Nanobody design against the sulfurtransferase subunit TusB

The surface covered by this binder is a mixed one: a greasy, tryptophan-rich stretch of helix lies beside the last strand and tail of the chain, where acidic side chains and exposed backbone offer polar partners. It belongs to TusB, a sulfurtransferase complex subunit from Xanthomonadales bacterium, and the sequence used may be a single domain of it. TusB proteins are best known for helping to relay sulfur for tRNA modification.

Target sequence: MSALHHVSVGPTAREHWAQLELALGEGDVLVLLDGATADLAAIAAWKRSLALELRCVIPQIALLAGLAVPPAIEVIDDRHWWRLIASHEILLEWN

The binder was a nanobody, a single antibody domain that usually binds through three loops, CDR1, CDR2 and CDR3. Its residues are numbered sequentially along the chain, not by an antibody scheme.

Starting binder sequence: QVQLQESGGGLVQPGGSLRLSCAASGTILGLYAVGWYRQAPGKERELVASILSGGTIFYAESVEGRFTISRDNVKNTLYLQMNSLKPEDTAMYYCRDMRRPSWGQGTQVTVSS

Modelled complex:
């Protein structure tokens, strides 16, 4: 059973990020919010370094205008965000 | 150990209202995502409404505008205010800590004329 993670802090929040990495499973989905959106290139590079199939998504409402989104990160709308919440039994938050 | 207990269900006529309560012990509800789910006979359990730790709220399309999720951190209680109830809202209702796959007993809501 894959989990849905809402991540509001970036990799510089080392304790939270280390705990996130320990909690990750195959097919998990990361929803990037707030502080996690500060350096999407760093997150894309981090994702490439993992041996896991992982989806990283950013809600359109969390994306500042003009911010480039790496190919490894998918932009989603509110309807898609609801479907992710509704379809994952486990939701974890990293603030 | 987190324990959640649902209450407030009952028999109500179409168009009526009920308020469900979910009393929490062993944790503080405001620290994590919580949600209300329902399961009608012969159907799978479905998410009805959720409130994230930061306060963001989501509703299923079928209940948006009629149901309101809220959280009282002083009483450590989650609520679901259900207005304009319809027969299709008949189900067992559950509150849940969305970090854990555990379920309580639920509270039955029956909407019939």
């Amino acid at each position: 059973m894959s989990a849905l993670h809402h991540v509001s802090v970036g990799p510089t929040a080392r304790e939270h990020w280390a705990q996130l990495e320990l909690a990750l499973g195959e097919g998990d989905v990361l929803v990037l919010l707030d502080g996690a959106t500060a350096d999407l290139a760093a997150i894309a590079a981090w994702k490439r370094s993992l041996a896991l199939e992982l989806r990283c998504v950013i809600p359109q409402i969390a994306l500042l205008a003009g911010l480039a989104v790496p190919p490894a990160i998918e932009v989603i709308d509110d309807r898609h965000w609801w479907r992710l919440i509704a379809s994952h039994e486990i939701l974890l938050e990293w603030n | 150990q987190v324990q959640l207990q649902e209450s407030g269900g009952g028999l109500v006529q179409p168009g009526g209202s009920l308020r469900l309560s979910c009393a929490a012990s062993g944790t503080i509800l405001g620290l994590y995502a919580v949600g209300w789910y329902r399961q009608a006979p012969g159907k799978e359990r479905e998410l009805v409404a959720s409130i994230l730790s930061g306060g963001t709220i989501f509703y299923a399309e079928s209940v948006e505008g009629r149901f309101t999720i809220s959280r009282d951190n002083v009483k450590n209680t989650l609520y679901l205010q259900m207005n304009s109830l319809k027969p299709e809202d008949t189900a067992m209702y559950y509150c849940r800590d969305m970090r854990r796959p555990s379920w309580g007993q639920g509270t039955q809501v029956t909407v019939s004329s």

All structures and binding effects described here were computed, not measured, and they may be wrong. In the starting model, F58 in CDR2 lay against the target's W81, W82 and I85, with framework residues L47 and A60 adding to that greasy contact. L52 in CDR2 met the target's L91. A33 in CDR1 and S53 in CDR2 hydrogen-bonded to the target's E93 near the chain end, and S53 also reached N95. In CDR3, the R96 side chain hydrogen-bonded to the backbone of the target's E89, M98 paired backbone to backbone with L91, R99 touched L92, and P101 rested on I90.

Each mutant below was compared with the baseline, meaning the best design up to that point. A mutant predicted to bind better became the new baseline; any other was dropped.

The first mutant combined Y32R and A33G in CDR1 with L52E in CDR2. Swapped into the baseline, these changes were predicted to impair binding to the target badly. Y32 had only grazed E93, A33 had bonded to E93 through its backbone, and L52 had sat on L91. The model gave no trustworthy placement for the replacements. A likely contributor was L52E, which put a negative charge where a greasy side chain had met leucine, close to the acidic E93.

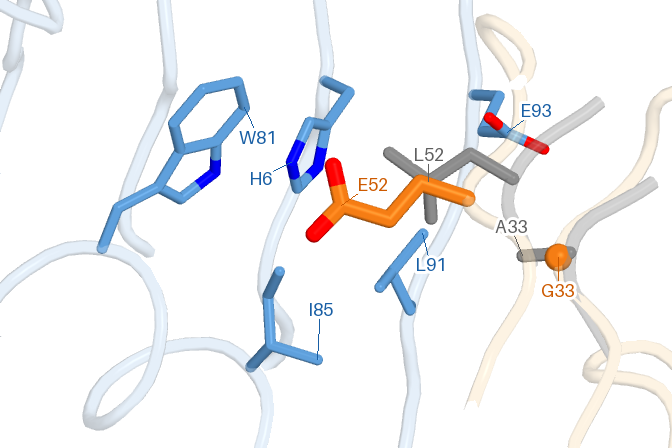
Close-up of L52E and A33G laid onto the earlier design's pose, with the old side chain in gray, the new one in orange and the target's H6, W81, I85, L91 and E93 in blue. Each close-up shows one of several predicted models, with close polar atoms joined by dashes; some don't hold up in repeat predictions, and the text doesn't count them.

The next mutant carried A33R in CDR1 with F58R and Y59P in CDR2. Judged against the baseline, the set conferred much diminished predicted binding. F58 had covered W81, W82 and I85, while its neighbor Y59 only brushed W82. The mutant's interface could not be modelled with confidence. Replacing an aromatic ring with a charged arginine over a largely greasy patch probably hurt, although the other two edits may have shared the damage.

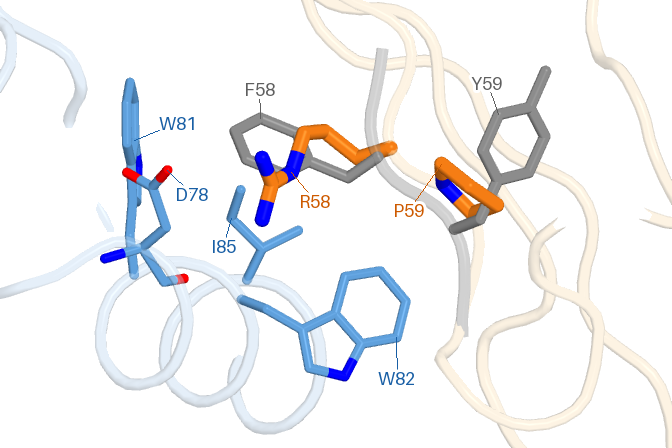
Close-up of F58R and Y59P laid onto the earlier design's pose, beside the target's D78, W81, W82 and I85.

Y32P was then tried alone, in CDR1. For this edit, the predicted change in binding was an increase, and it was carried forward. Y32 had made only marginal contact with E93, and P32 made no lasting contact at all. Elsewhere, the binder's framework residue E61 gained a salt bridge with the target's R79, while the A33 backbone bond to E93 and the S53 bond to N95 disappeared. The new pairing of opposite charges may have helped outweigh those losses.

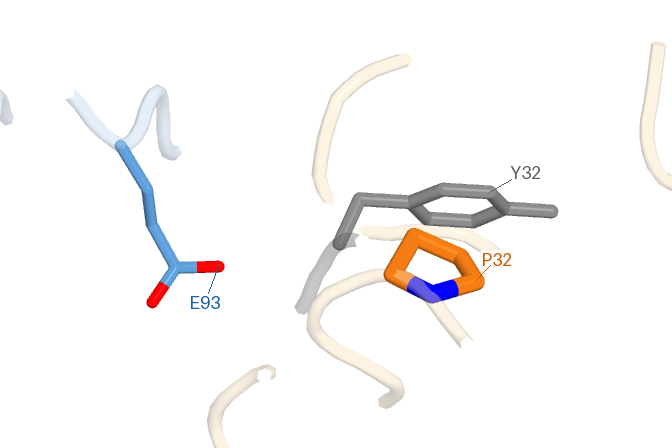
Close-up of Y32P near the target's E93.

The following mutant joined I28D in CDR1 to S53Y in CDR2. Swapped into the baseline, the pair was predicted to impair binding severely. I28 had no lasting contact with the target, whereas S53 bonded to E93 through both its backbone and its side chain. Neither new residue could be placed reliably. Tyrosine is much bulkier than serine and may not have fitted that spot, but this mutant could not separate its effect from that of the added negative charge at position 28.

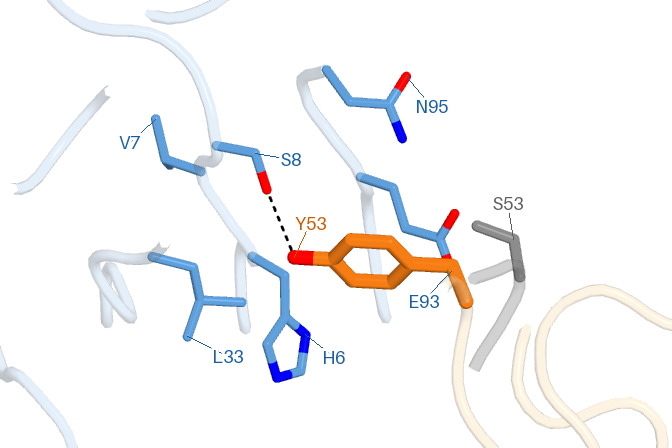
Close-up of S53Y with the target's H6, V7, S8, L33, E93 and N95.

Next came Y59I in CDR2 with P101L in CDR3. Judged against the baseline, the two edits conferred far weaker predicted binding. Y59 had little to lose, since it only skimmed W82. P101 had rested on E89 and I90. Leucine is also greasy, so lost hydrophobic character is a poor explanation at 101; proline's rigidity may have mattered to the loop. With no dependable model of the mutant's interface, that remains a guess.

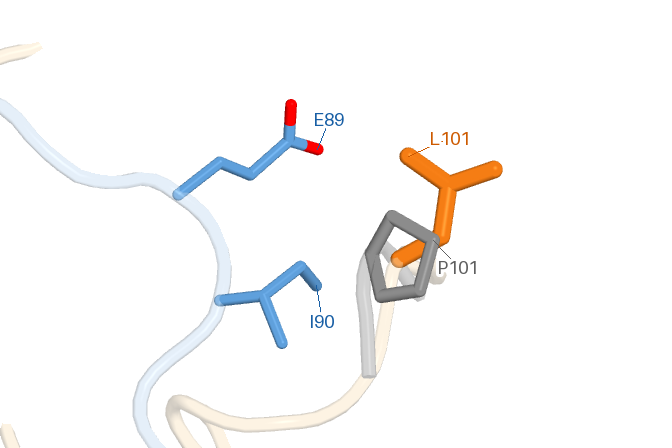
Close-up of P101L laid onto the earlier design's pose, beside the target's E89 and I90.

Another CDR3 mutant paired R96Y with P101N. For this pair, the predicted change in binding was a large decrease. The R96 side chain had hydrogen-bonded to the backbone of E89 and lain along that residue, while P101 covered E89 and I90. The model did not settle on a credible arrangement for Y96 or N101. Losing arginine's positive charge beside an acidic glutamate is a reasonable suspect, as is placing polar asparagine against isoleucine.

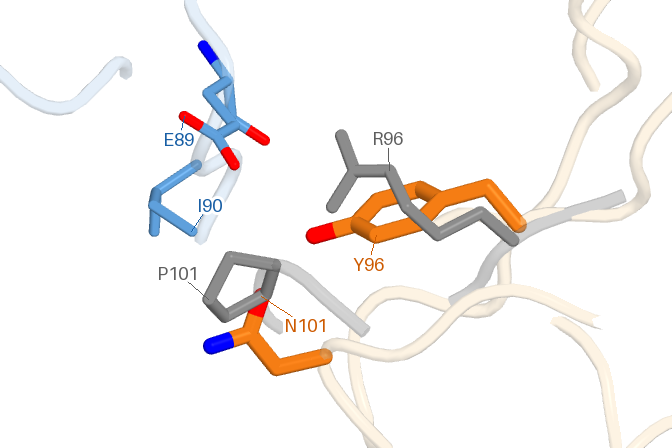
Close-up of R96Y and P101N laid onto the earlier design's pose, with the target's E89 and I90.

The next mutant spread its edits over two loops: L52H and Y59F in CDR2, and R99K in CDR3. Swapped into the baseline, they were predicted to impair binding heavily. L52 had contacted L91, Y59 had brushed W82, and R99 had lain on L92. No contacts could be read with confidence for the replacements. Y59F and R99K were conservative, keeping an aromatic ring and a positive charge respectively, so the more polar histidine at 52 may have been the costliest, though nothing here isolated it.

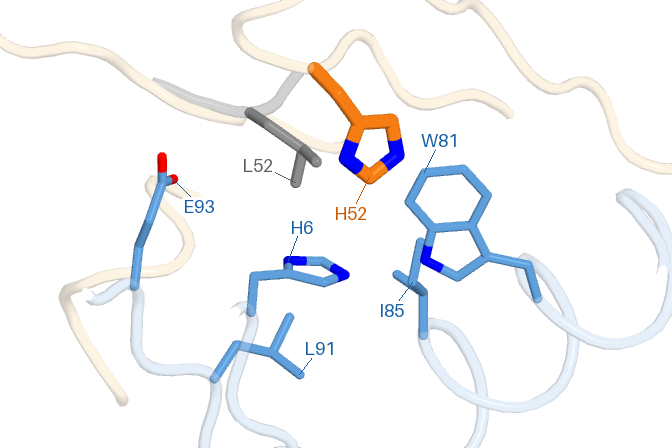
Close-up of L52H, with the target's H6, W81, I85, L91 and E93.

S53Y was then tested by itself in CDR2. Judged against the baseline, the single edit conferred much poorer predicted binding. Serine 53 had given E93 both a backbone and a side-chain hydrogen bond, and the model offered no firm position for the tyrosine. This showed that the edit was harmful in this background without I28D beside it. The larger side chain may have been hard to accommodate where a small polar one had fitted.

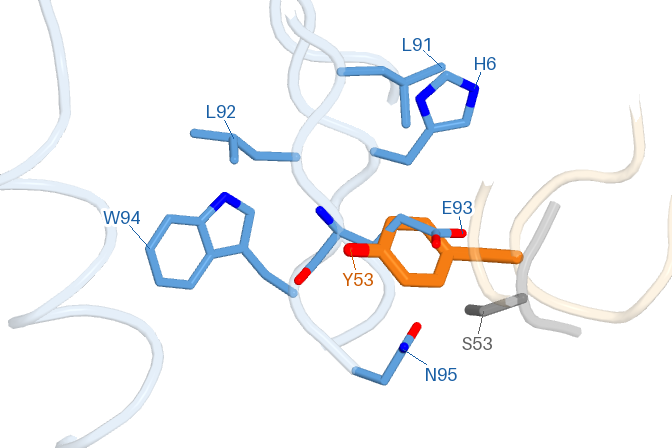
Close-up of S53Y laid onto the earlier design's pose, with the target's H6, L91, L92, E93, W94 and N95.

A further mutant put L29V and G30S in CDR1 together with F58L in CDR2. For the three edits, the predicted change in binding was an increase, and they joined the baseline. Positions 29 and 30 had no lasting target contact before or after. At 58, the smaller leucine kept W81 and W82 but exchanged I85 for D78. L52 also gained H6, W81 and I85, while R96 and P101 no longer lay against E89. The broader greasy contact from L52 may explain the gain, but credit could not be divided among the edits.

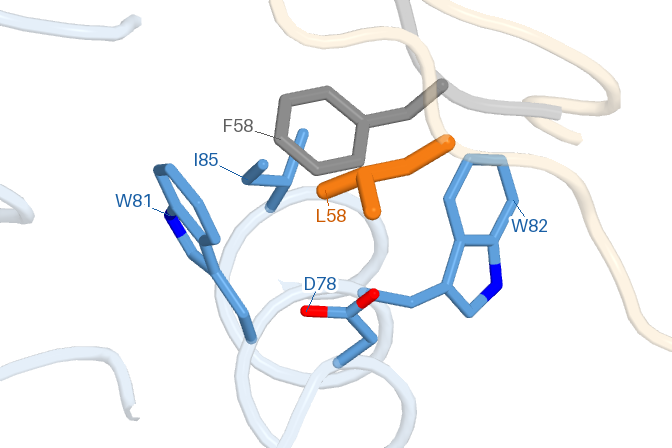
Close-up of F58L over the target's D78, W81, W82 and I85.

The next mutant combined T56K in CDR2 with R96H and R99W in CDR3. Swapped into the baseline, the three were predicted to impair binding drastically. T56 had touched W81, the R96 side chain had bonded to the backbone of E89, and R99 had lain against E93. The model could not place the new side chains with assurance. Trading arginine for uncharged tryptophan beside acidic E93 probably removed a favorable attraction, though three positions had changed at once.

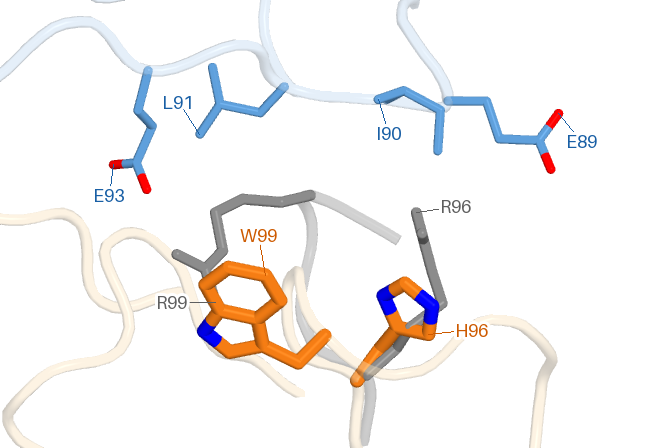
Close-up of R96H and R99W laid onto the earlier design's pose, with the target's E89, I90, L91 and E93.

V29L and P32Y then restored two earlier CDR1 residues. Judged against the baseline, the pair conferred greatly reduced predicted binding. Position 29 stayed clear of the target, and Y32 again only grazed E93. The hydrogen bonds from A33 to E93 and from S53 to E93 and N95 came back, yet L52 lost H6, L58 lost D78 and R99 lost E93. Regained polar bonds evidently did not guarantee a better prediction; the lost contacts may have mattered more.

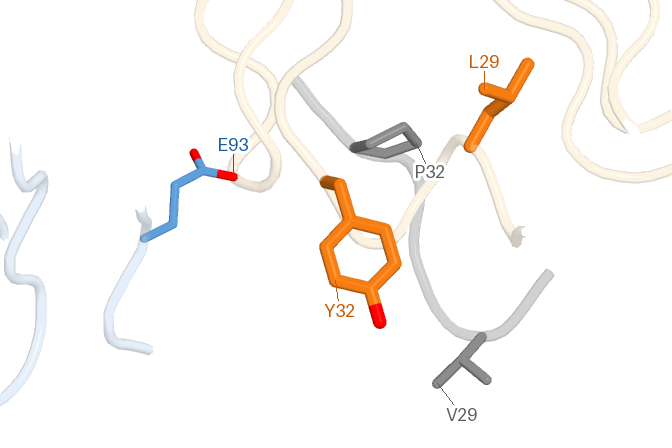
Close-up of P32Y and V29L near the target's E93.

The following mutant held L52I in CDR2 with R99S and R100N in CDR3. For this set, the predicted change in binding was a large decrease. I52 kept W81 and I85 but lost H6. S99 merely brushed I90, L91 and L92, where R99 had met E93, and position 100 touched I90 only lightly both before and after. S53 and R96 gained contacts with E93 and E89, but these did not rescue the mutant. The loss of arginine's charge near E93 was a plausible cost.

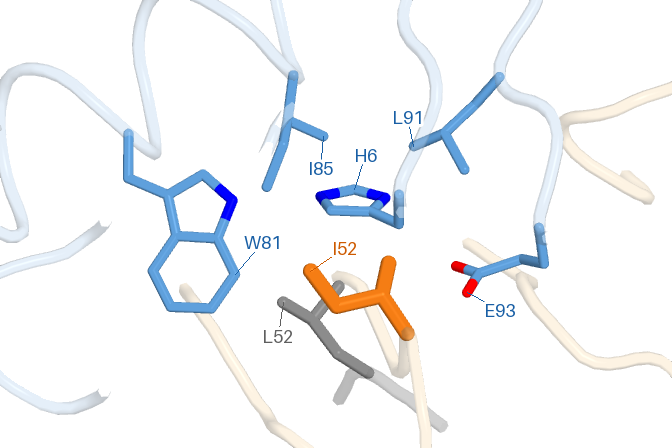
Close-up of L52I with the target's H6, W81, I85, L91 and E93.

L58I in CDR2 was next paired with R99T in CDR3. Swapped into the baseline, the two edits were predicted to impair binding greatly. L58 had covered D78, W81 and W82, and R99 had lain on E93. The mutant's contacts could not be modelled dependably. Isoleucine is as greasy as leucine but differently branched, so shape may have counted at 58; equally, threonine's lack of charge at 99 may have been to blame.

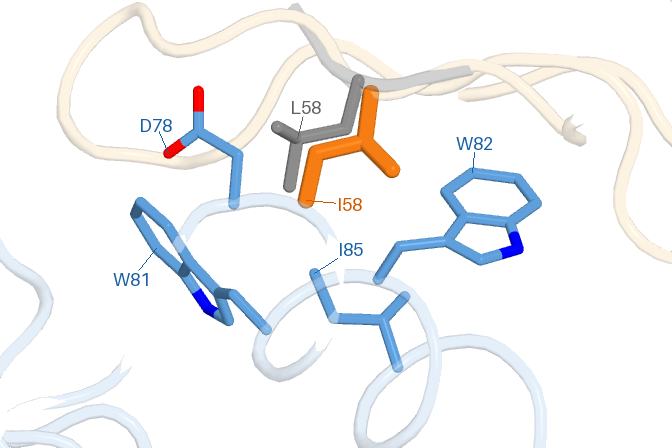
Close-up of L58I laid onto the earlier design's pose, over the target's D78, W81, W82 and I85.

Three CDR2 edits followed together: S50T, T56I and I57T. Judged against the baseline, they conferred improved predicted binding and were kept. T50 went from grazing W82 to a firm contact with I85, I56 stayed on W81, and position 57 remained off the target. The A33 and S53 bonds near the chain end also returned, while L52 lost H6 and I85 and L58 lost D78. A greasier side chain against W81 may have helped, but the edits were not tested separately.

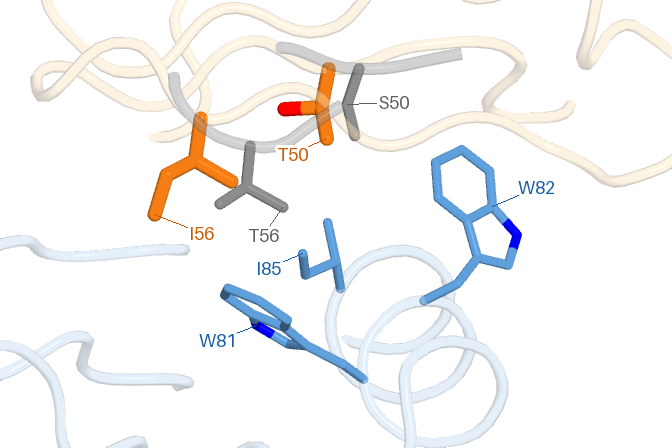
Close-up of T56I and S50T with the target's W81, W82 and I85.

The next mutant brought R96V and R100Y together in CDR3. For this pair, the predicted change in binding was a large decrease. R96 had bonded through its side chain to the backbone of E89; valine cannot make such a bond, and V96 had no lasting contact. R100 had only skimmed I90, and Y100 did not stay in contact either. R99 also lost L92, and P101 lost E89. The missing hydrogen bond was the clearest likely cause.

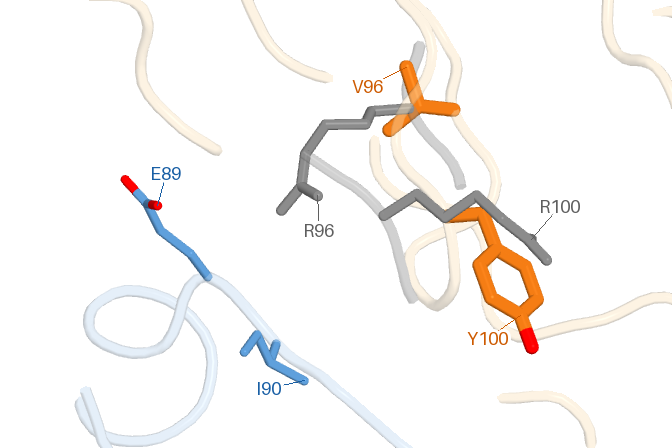
Close-up of R96V and R100Y near the target's E89 and I90.

V34M in CDR1 was then combined with S53Y in CDR2. Swapped into the baseline, the pair was predicted to boost binding, and both edits were retained. Position 34 did not contact the target before or after. Y53 gave up serine's hydrogen bonds to E93 and N95 and lay instead on S8 and N95, while L52 regained H6 and I85. The larger tyrosine surface may have repaid the lost bonds in this background. The contacts did not settle why it succeeded here after failing earlier, or what V34M contributed.

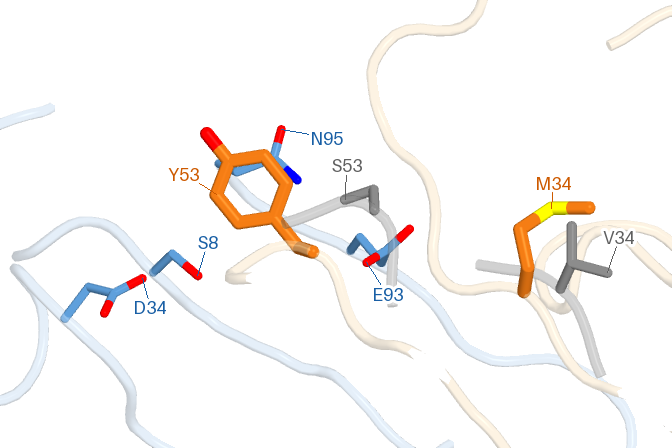
Close-up of S53Y and V34M with the target's S8, D34, E93 and N95.

L58N in CDR2 was next joined to P101T in CDR3. Judged against the baseline, the pair conferred far weaker predicted binding. N58 held W82 and picked up I85 but lost D78 and W81, and T101 barely reached I90, which P101 had covered. L52 lost I85, I56 lost W81 and R99 lost E93. Polar asparagine was probably a poor match for the tryptophans, though the proline change may also have contributed.

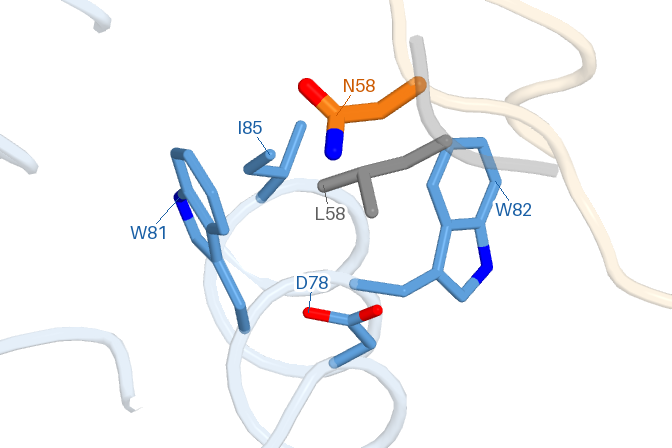
Close-up of L58N over the target's D78, W81, W82 and I85.

The last mutant returned serine to CDR2 with Y53S and added R99I in CDR3. For the two edits, the predicted change in binding was a large decrease. S53 recovered its hydrogen bonds to E93 and N95 but lost the contact with S8. I99 only brushed L91 and E93, and the R96 bond to the backbone of E89 vanished. Replacing a positive arginine with neutral isoleucine near E93 likely hurt, although the share due to Y53S was unclear.

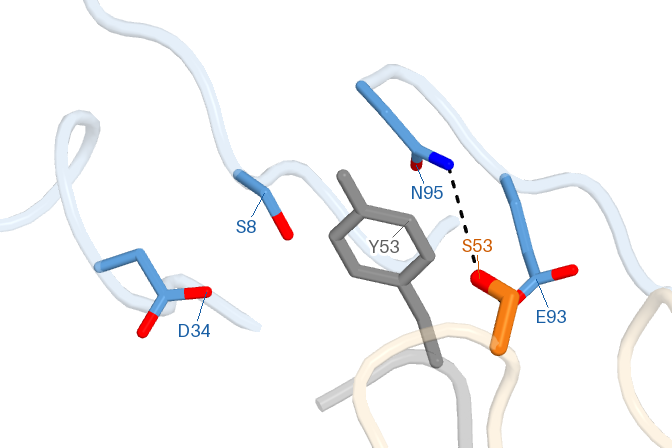
Close-up of Y53S with the target's S8, D34, E93 and N95.

The best design overall was therefore the one carrying V34M and S53Y on top of the earlier retained edits. It was predicted to bind far better than the starting nanobody.

Final binder sequence: QVQLQESGGGLVQPGGSLRLSCAASGTIVSLPAMGWYRQAPGKERELVATILYGGITLYAESVEGRFTISRDNVKNTLYLQMNSLKPEDTAMYYCRDMRRPSWGQGTQVTVSS

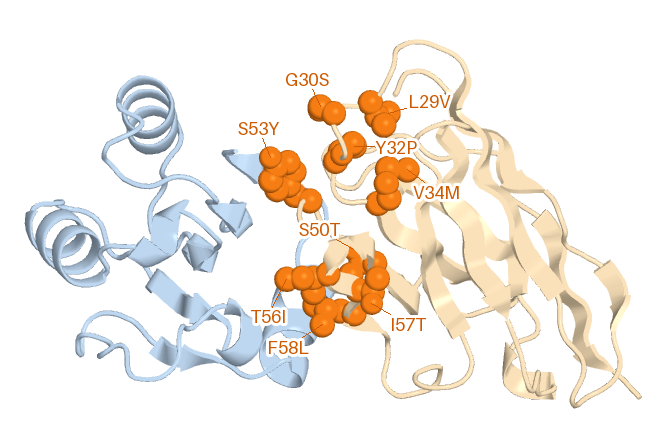
The whole final complex, with the target in pale blue, the binder in pale orange and the side chains that differ from the start shown as orange spheres.

Taken together, the predictions favored a greasy CDR2 over the target's W81, W82 and I85. Leucine served best at 58; arginine, asparagine and isoleucine there all appeared in losing mutants, always with other edits. Leucine was also kept at 52, where glutamate, histidine and isoleucine fared badly in company. Isoleucine at 56 came in with a winning set, while lysine there belonged to a losing one. L47 and A60 supported this patch and were never varied.

CDR3 favored arginine at 96, to bond with the backbone of E89, and arginine at 99, beside E93. Every replacement tried at either position lost, including lysine at 99, but none was tested alone. Proline at 101 followed the same pattern against I90, and M98 kept its backbone pairing with L91 throughout the accepted designs.

Proline at 32 helped by itself despite making no lasting contact. Position 53 depended on its surroundings: tyrosine failed alone in an early background, then succeeded beside V34M in a later one, so it is best judged in the full design. The predictions advised against acidic or strongly polar side chains over the tryptophan patch, and against giving up the CDR3 arginines near E89 and E93.